Tuning a minibinder against a bacterial DUF433 protein

The target is a bacterial DUF433 domain-containing protein, and the chain used here may be just one domain of it. The site of interest spans helices and neighboring loops, with a mix of hydrophobic, polar and charged residues.

Target sequence: MSNAVKTDHPHIVRREGVCGGEPIVDGLRVAVRHVATLHRLGESIPEIVDSLGITEAQVFHSLSYYFDHQDEIDSLIAQEEQAHAEYPGT

The binder is a helical minibinder of 88 residues, starting from: SLEEDLEKLSPSDRELARKIIELIKEFAKRSKNPSVVKEVFEIIKQADSPKAVYDQARDLFDEKGLMDLWIDFVKEIEKARKEIEANQ

A model of the two together, with the target as the first chain:
Amino acid sequence: MSNAVKTDHPHIVRREGVCGGEPIVDGLRVAVRHVATLHRLGESIPEIVDSLGITEAQVFHSLSYYFDHQDEIDSLIAQEEQAHAEYPGT
Amino acid sequence: SLEEDLEKLSPSDRELARKIIELIKEFAKRSKNPSVVKEVFEIIKQADSPKAVYDQARDLFDEKGLMDLWIDFVKEIEKARKEIEANQ
């Protein structure tokens, strides 16, 4: 049985052990943060689909969560950016 | 073959596709996981198109829990695309 915890958005959940418990697309290991990062870089919806191998609907579900929870997701993006120099090679 | 499919692209698309393949190899090395590097080389060896390389590399990085690293790679592609476009 899944450890998924529903959020206030359909198809966006949290799952223990996946992306540190961040909001993810249900059934995947793609986080809302990943979609939001590409959106902030200026990628179009089709480009994000290709970059992450997810559906257009999943992109919209992720962005919907992001815009309702921008402080949460922007904080996670900032944390990843600080860890960037450590992650690819400390 | 991958090389035959690359030659069908416009010069700028071919330049970008070759850069993408180079970056996939580089980011596989950044994973510090020899099996990821090996599997990327197998993907490139067997693929019939640049899209096949991209899609299979993405799936491999996802399987290995490396999606944060994959996002860093996508950021580098965006930078490369802008540089290629600026030189046209």
């Amino acid at each position: 049985m899944s450890n998924a915890v529903k959020t206030d958005h359909p198809h966006i959940v949290r799952r223990e052990g996946v992306c540190g418990g961040e909001p993810i697309v249900d059934g995947l290991r793609v986080a809302v943060r990943h979609v939001a990062t590409l959106h902030r870089l200026g990628e179009s919806i089709p480009e994000i689909v290709d970059s992450l191998g997810i559906t257009e609907a999943q992109v919209f579900h992720s962005l919907s969560y992001y815009f309702d929870h921008q402080d949460e997701i922007d904080s996670l993006i900032a944390q990843e950016e600080q860890a960037h120099a450590e992650y690819p090679g400390t | 073959s991958l090389e035959e499919d690359l030659e069908k692209l416009s010069p700028s698309d071919r330049e970008l596709a070759r850069k993408i393949i180079e970056l996939i190899k580089e980011f596989a090395k950044r994973s510090k996981n020899p099996s990821v590097v090996k599997e990327v080389f197998e993907i490139i060896k067997q693929a019939d198109s640049p899209k096949a390389v991209y899609d299979q590399a993405r799936d491999l990085f996802d399987e290995k829990g490396l999606m944060d690293l994959w996002i860093d790679f996508v950021k580098e592609i965006e930078k490369a695309r802008k540089e290629i476009e600026a030189n046209q």

All structures and effects on binding described here are computed, not measured. Each step makes one replacement in the incumbent, the best design so far, and is judged against it.

Step 1. Q: What happens on changing arginine 58 to tryptophan in the binder's fourth helix? The starting design has no reliable placement on the target, so Arg58 has no assignable partners. A: The predicted effect is negative. The variant's placement is also uncertain, leaving no contacts to explain the result, and the starting design stays.

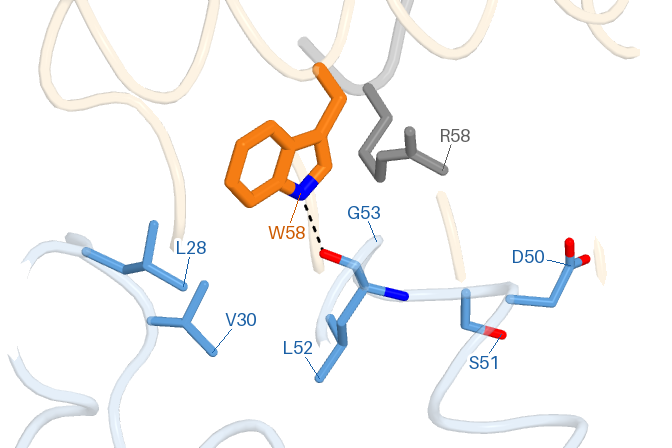
Arginine 58 to tryptophan, with the old side chain in gray, the new one in orange and target residues, including Asp50, Leu52 and Gly53, in blue. The close-ups each come from a single predicted structure, whose polar contacts are dashed; the text counts only contacts that most of the models share.

Step 2. Q: How does valine 74 to threonine fare in the binder's fifth helix, where the old contacts are equally unknown? A: It is computed to be unfavorable. Threonine puts a hydroxyl in place of a methyl group, but without a trustworthy model of the complex, the cost cannot be traced to the interface. Val74 stays.

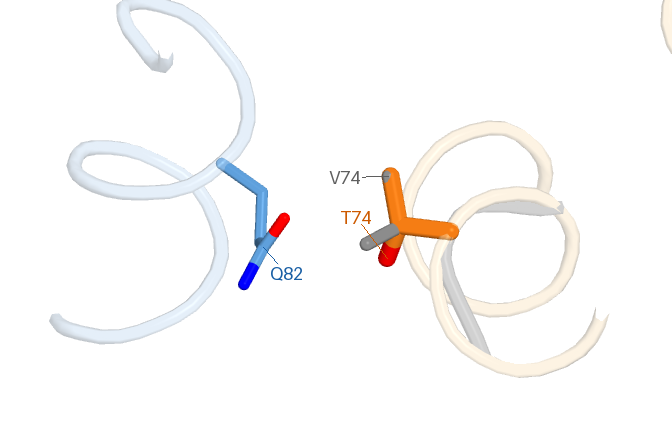
Valine 74 to threonine, with the old binder overlaid on the new pose and target Gln82 drawn.

Step 3. Q: What about tryptophan 70 to alanine, at another fifth-helix position with no defined partners? A: Predicted binding is reduced, and Trp70 is kept. The binder still has no settled position. Removing so large a ring could cost packing within the binder or against the target, though neither can be confirmed here.

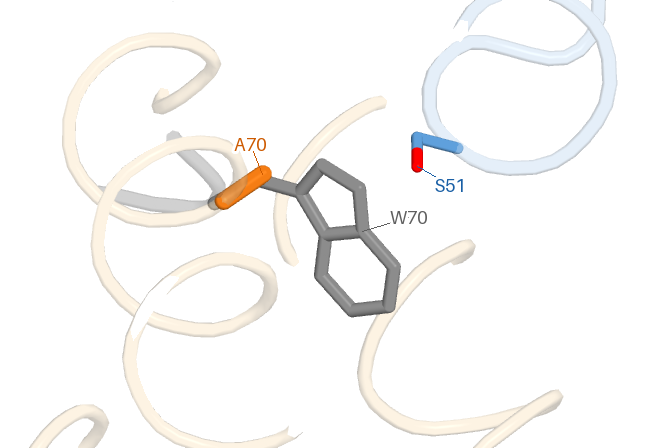
Tryptophan 70 to alanine, shown with target Ser51.

Step 4. Q: The binder's Asp62, in the fourth helix, also lacks dependable contacts. What follows from aspartate 62 to glutamine? A: Predicted affinity rises sharply, and this design becomes the incumbent. The binder now takes a well-defined position, with Gln62 hydrogen bonding to the backbone of target Arg29 and resting against Arg29 and Val30. Glutamine is longer than aspartate, uncharged and able to donate hydrogen bonds, any of which may help it engage this loop.

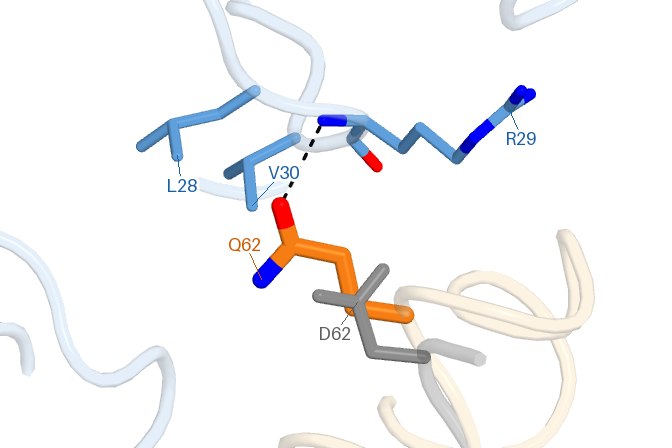
Aspartate 62 to glutamine, shown with target Leu28, Arg29 and Val30.

Step 5. Q: In the new incumbent, Arg58 hydrogen bonds to the backbone of target Asp50 and lies against Leu52 and Gly53. What does arginine 58 to histidine do? A: It is predicted to diminish binding greatly, so Arg58 remains. The complex is once again poorly defined. Histidine is probably too short to reproduce the contacts through which arginine helps locate the binder.

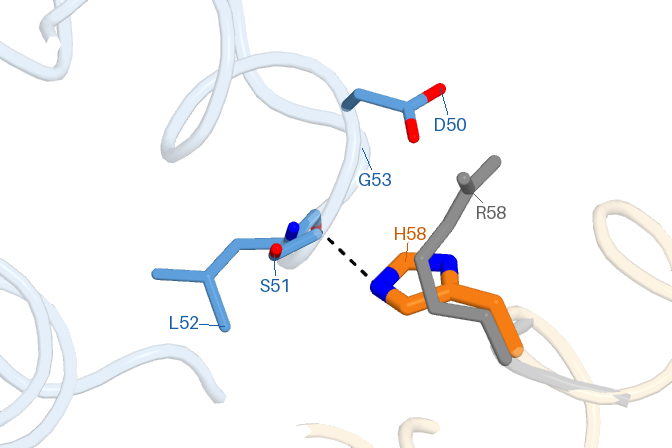
Arginine 58 to histidine, shown with target Asp50, Ser51, Leu52 and Gly53.

Step 6. Q: Tyr54, in the binder's fourth helix, only grazes target Asp50 and Ser51. How does tyrosine 54 to phenylalanine compare? A: Predicted binding is improved, and the replacement is carried forward. Phe54 makes steady contact with target Ser51. Dropping the hydroxyl may let the ring settle there without the cost of pulling a polar group out of water.

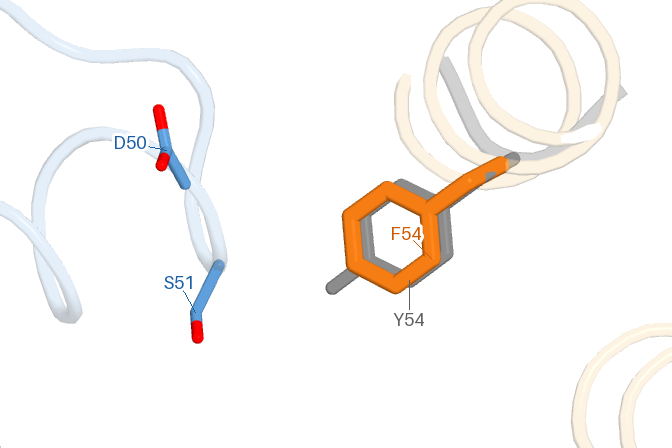
Tyrosine 54 to phenylalanine, shown with target Asp50 and Ser51.

Step 7. Q: What is the effect of glutamate 78 to histidine, at a fifth-helix position that has no consistent contact with the target? A: The replacement is computed to be favorable and joins the incumbent. His78 sits against target Leu41 and Glu43 and hydrogen bonds to Glu43, while the binder's Lys75 loses its contact with Leu41. The old glutamate was probably a poor neighbor for an acidic residue, whereas histidine offers both a hydrogen-bonding partner and a flat ring for the leucine.

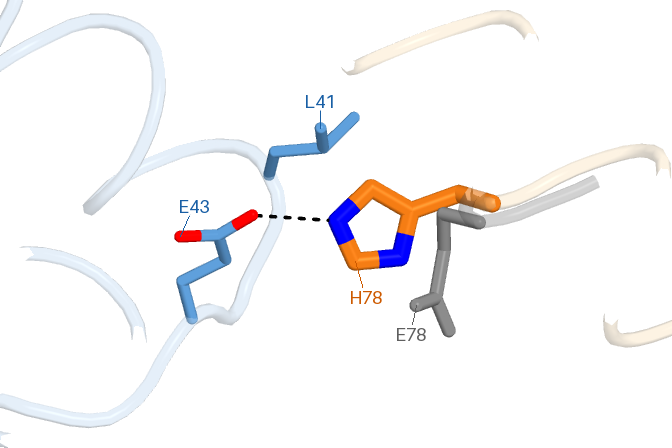
Glutamate 78 to histidine, shown with target Leu41 and Glu43.

Step 8. Q: Asp68, in the binder's fifth helix, forms a salt bridge with target Arg33 and a hydrogen bond with His34, and lies near the similarly charged Glu80. What comes of aspartate 68 to tyrosine? A: Predicted affinity falls steeply, and Asp68 is retained. Tyr68 merely brushes target His34 and Glu80. Losing the salt bridge and hydrogen bond appears to outweigh any relief from charge repulsion.

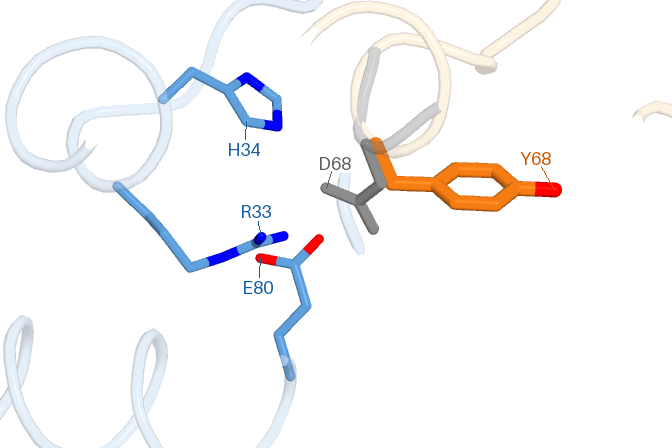
Aspartate 68 to tyrosine, shown with target Arg33, His34 and Glu80.

Step 9. Q: With Phe54 and His78 now in the binder, how does arginine 58 to histidine fare? Arg58 still bonds to the backbone of target Asp50 and touches Leu52 and Gly53. A: The predicted effect is strongly negative, and the incumbent stands. This time the binder keeps a defined position, with His58 touching target Leu52 and hydrogen bonding to its backbone. That bond seems a poor substitute for arginine's reach to Asp50 and Gly53.

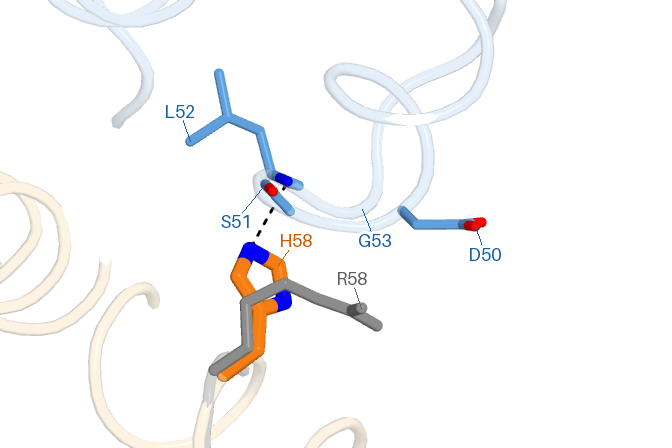
Arginine 58 to histidine, shown with the target stretch from Asp50 to Gly53.

Step 10. Q: Starting from those same Arg58 contacts, what happens with arginine 58 to phenylalanine? A: It is computed to be highly unfavorable and is dropped. Phe58 leans on target Val30 and Leu52, and the binder's Gln62, Met67 and Val74 gain contacts with target Leu28, Val30 and Ser51, respectively. Yet the ring cannot hydrogen bond to the Asp50 backbone. The extra packing apparently cannot repay the loss of that bond, or perhaps of the positive charge.

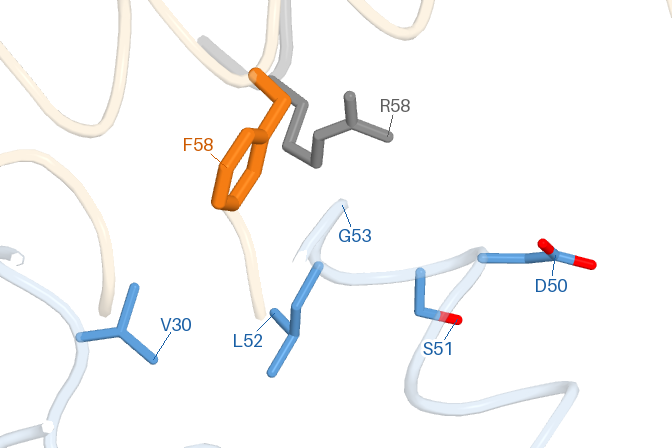
Arginine 58 to phenylalanine, shown with target Val30 and the stretch from Asp50 to Gly53.

Step 11. Q: The binder's Asp68 pairs with target Arg33 and His34. How does aspartate 68 to valine compare? A: Predicted binding is greatly reduced, so the aspartate stays. Val68 meets target Glu80 and His84 instead. Elsewhere, the binder's Lys75 regains target Leu41, and its Gln62 loses target Val30. Since a small hydrophobic residue and a large aromatic one both fare badly, the likely cause is the missing carboxylate rather than size.

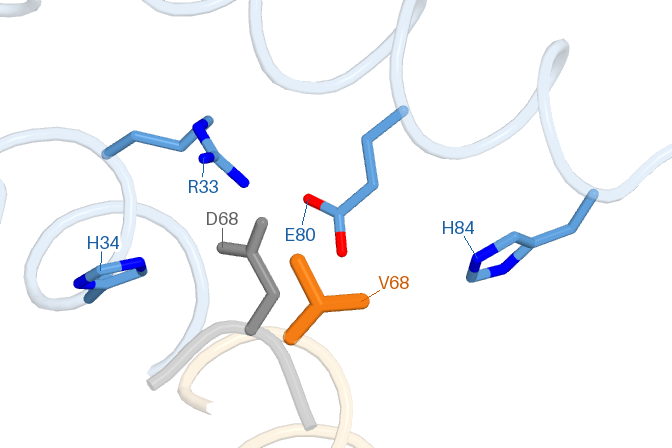
Aspartate 68 to valine, shown with target Arg33, His34, Glu80 and His84.

Step 12. Q: The binder's Val74 rests on target Leu38. What does valine 74 to leucine do? A: Predicted binding is essentially unchanged, and the incumbent keeps valine. Leu74 holds the Leu38 contact and also reaches target Ser51. Either side chain seems to supply the hydrophobic surface this spot needs, with the extra reach adding little.

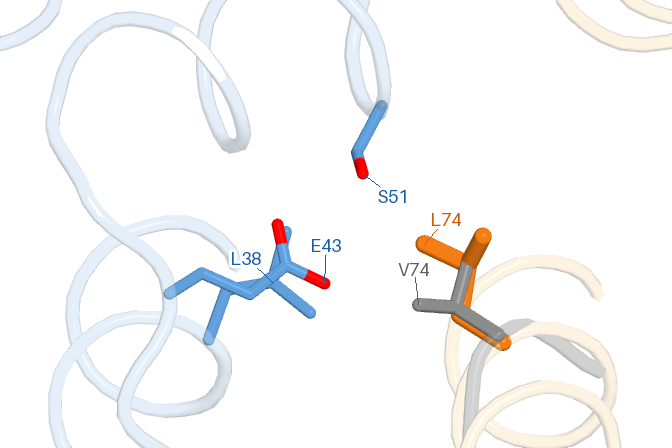
Valine 74 to leucine, shown with target Leu38, Glu43 and Ser51.

Step 13. Q: What follows from glutamine 62 to serine, where the binder's glutamine bonds to the backbone of target Arg29 and lies along Arg29 and Val30? A: Predicted affinity falls, and Gln62 is kept. Ser62 makes only glancing contact with Arg29. Serine is neutral and can donate a hydrogen bond, but like the original aspartate it is short, which suggests that length matters for reaching this loop.

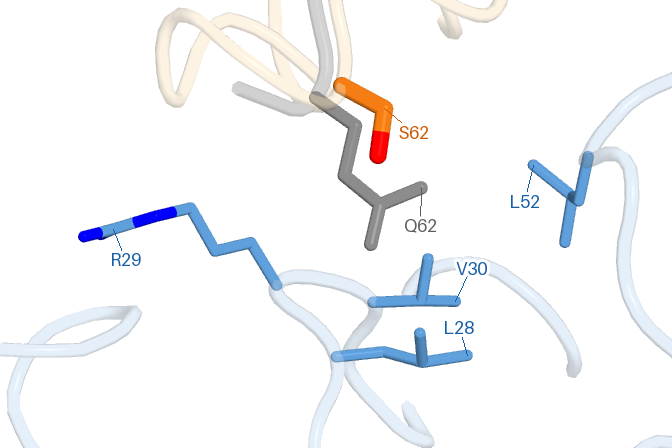
Glutamine 62 to serine, shown with target Leu28, Arg29, Val30 and Leu52.

Step 14. Q: The binder's Phe54 sits against target Ser51. How does phenylalanine 54 to isoleucine fare? A: It is predicted to diminish binding and is not adopted. Ile54 has no lasting contact with the target. Being hydrophobic is apparently not enough, as the shorter, branched side chain seems unable to span the gap that the ring does.

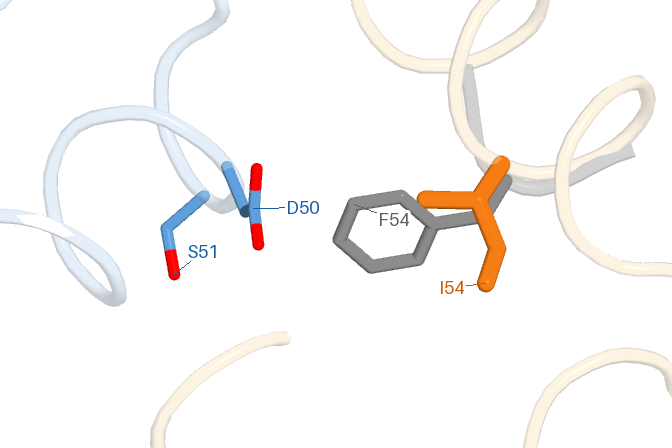
Phenylalanine 54 to isoleucine, shown with target Asp50 and Ser51.

Step 15. Q: Ile71, in the binder's fifth helix, nestles among target His34, Thr37 and Leu38. What is the effect of isoleucine 71 to valine? A: Predicted binding is about the same, so Ile71 stays. Val71 keeps His34 and Thr37 but loses Leu38, while the binder's Val74 picks up target Ser51. A small adjustment in packing may make up for the missing carbon.

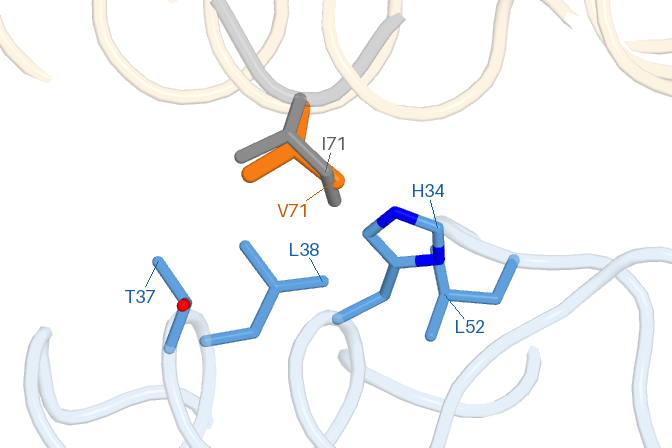
Isoleucine 71 to valine, shown with target His34, Thr37, Leu38 and Leu52.

Step 16. Q: What about valine 74 to asparagine, at the binder position that rests on target Leu38? A: The predicted effect is negative, and Val74 remains. Asn74 only skims target Leu38, Glu43 and Ser51. A polar amide is probably a poor match for leucine, a reading that also fits the earlier results with threonine and leucine at this position.

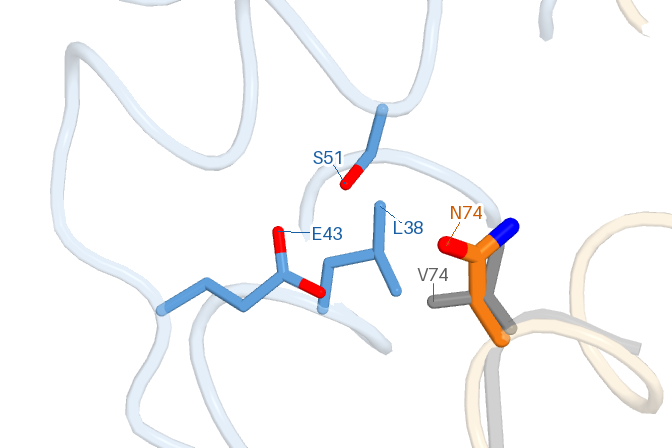
Valine 74 to asparagine, shown with target Leu38, Glu43 and Ser51.

The best design overall is the incumbent from step 7, which combines aspartate 62 to glutamine, tyrosine 54 to phenylalanine and glutamate 78 to histidine. Its predicted binding is far better than that of the starting design, and its modelled interface is well defined.

Final sequence: SLEEDLEKLSPSDRELARKIIELIKEFAKRSKNPSVVKEVFEIIKQADSPKAVFDQARDLFQEKGLMDLWIDFVKEIHKARKEIEANQ

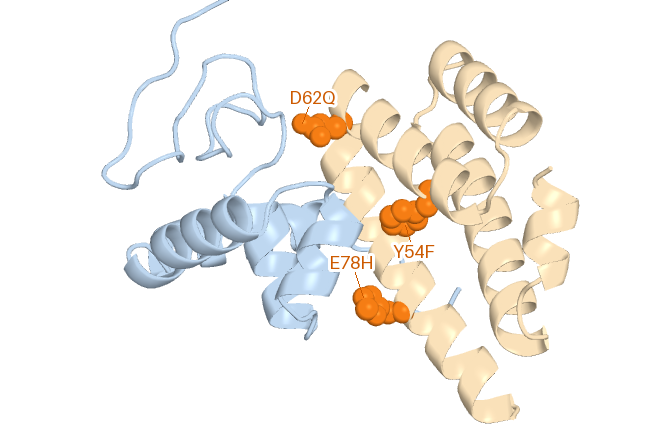
The whole final complex, with the target in pale blue, the binder in pale orange and the side chains that differ from the start as orange spheres.

The predictions favor a binder that meets this target with precisely placed polar side chains. Arginine at binder position 58 reaches the backbone of target Asp50, glutamine at 62 reaches the backbone of target Arg29, and aspartate at 68 pairs with target Arg33 and His34. The largest predicted effects all arise at these positions. Histidine at 78 adds a partner for target Leu41 and Glu43.

Around these anchors, the predictions favor nonpolar packing: phenylalanine at binder position 54 against target Ser51, isoleucine or valine at 71 against His34 and Thr37, and valine or leucine at 74 against Leu38. The binder's Trp70 hydrogen bonds to the backbone of target Ser51, and its Met67 touches target His34, although the former is varied only in the starting design and the latter not at all.

The predictions argue against short side chains at 62, glutamate at 78, polar residues at 74, alanine at 70, and tyrosine or isoleucine at 54. Above all, they disfavor giving up the charged anchors at 58 and 68, even when the replacement brings new packing contacts.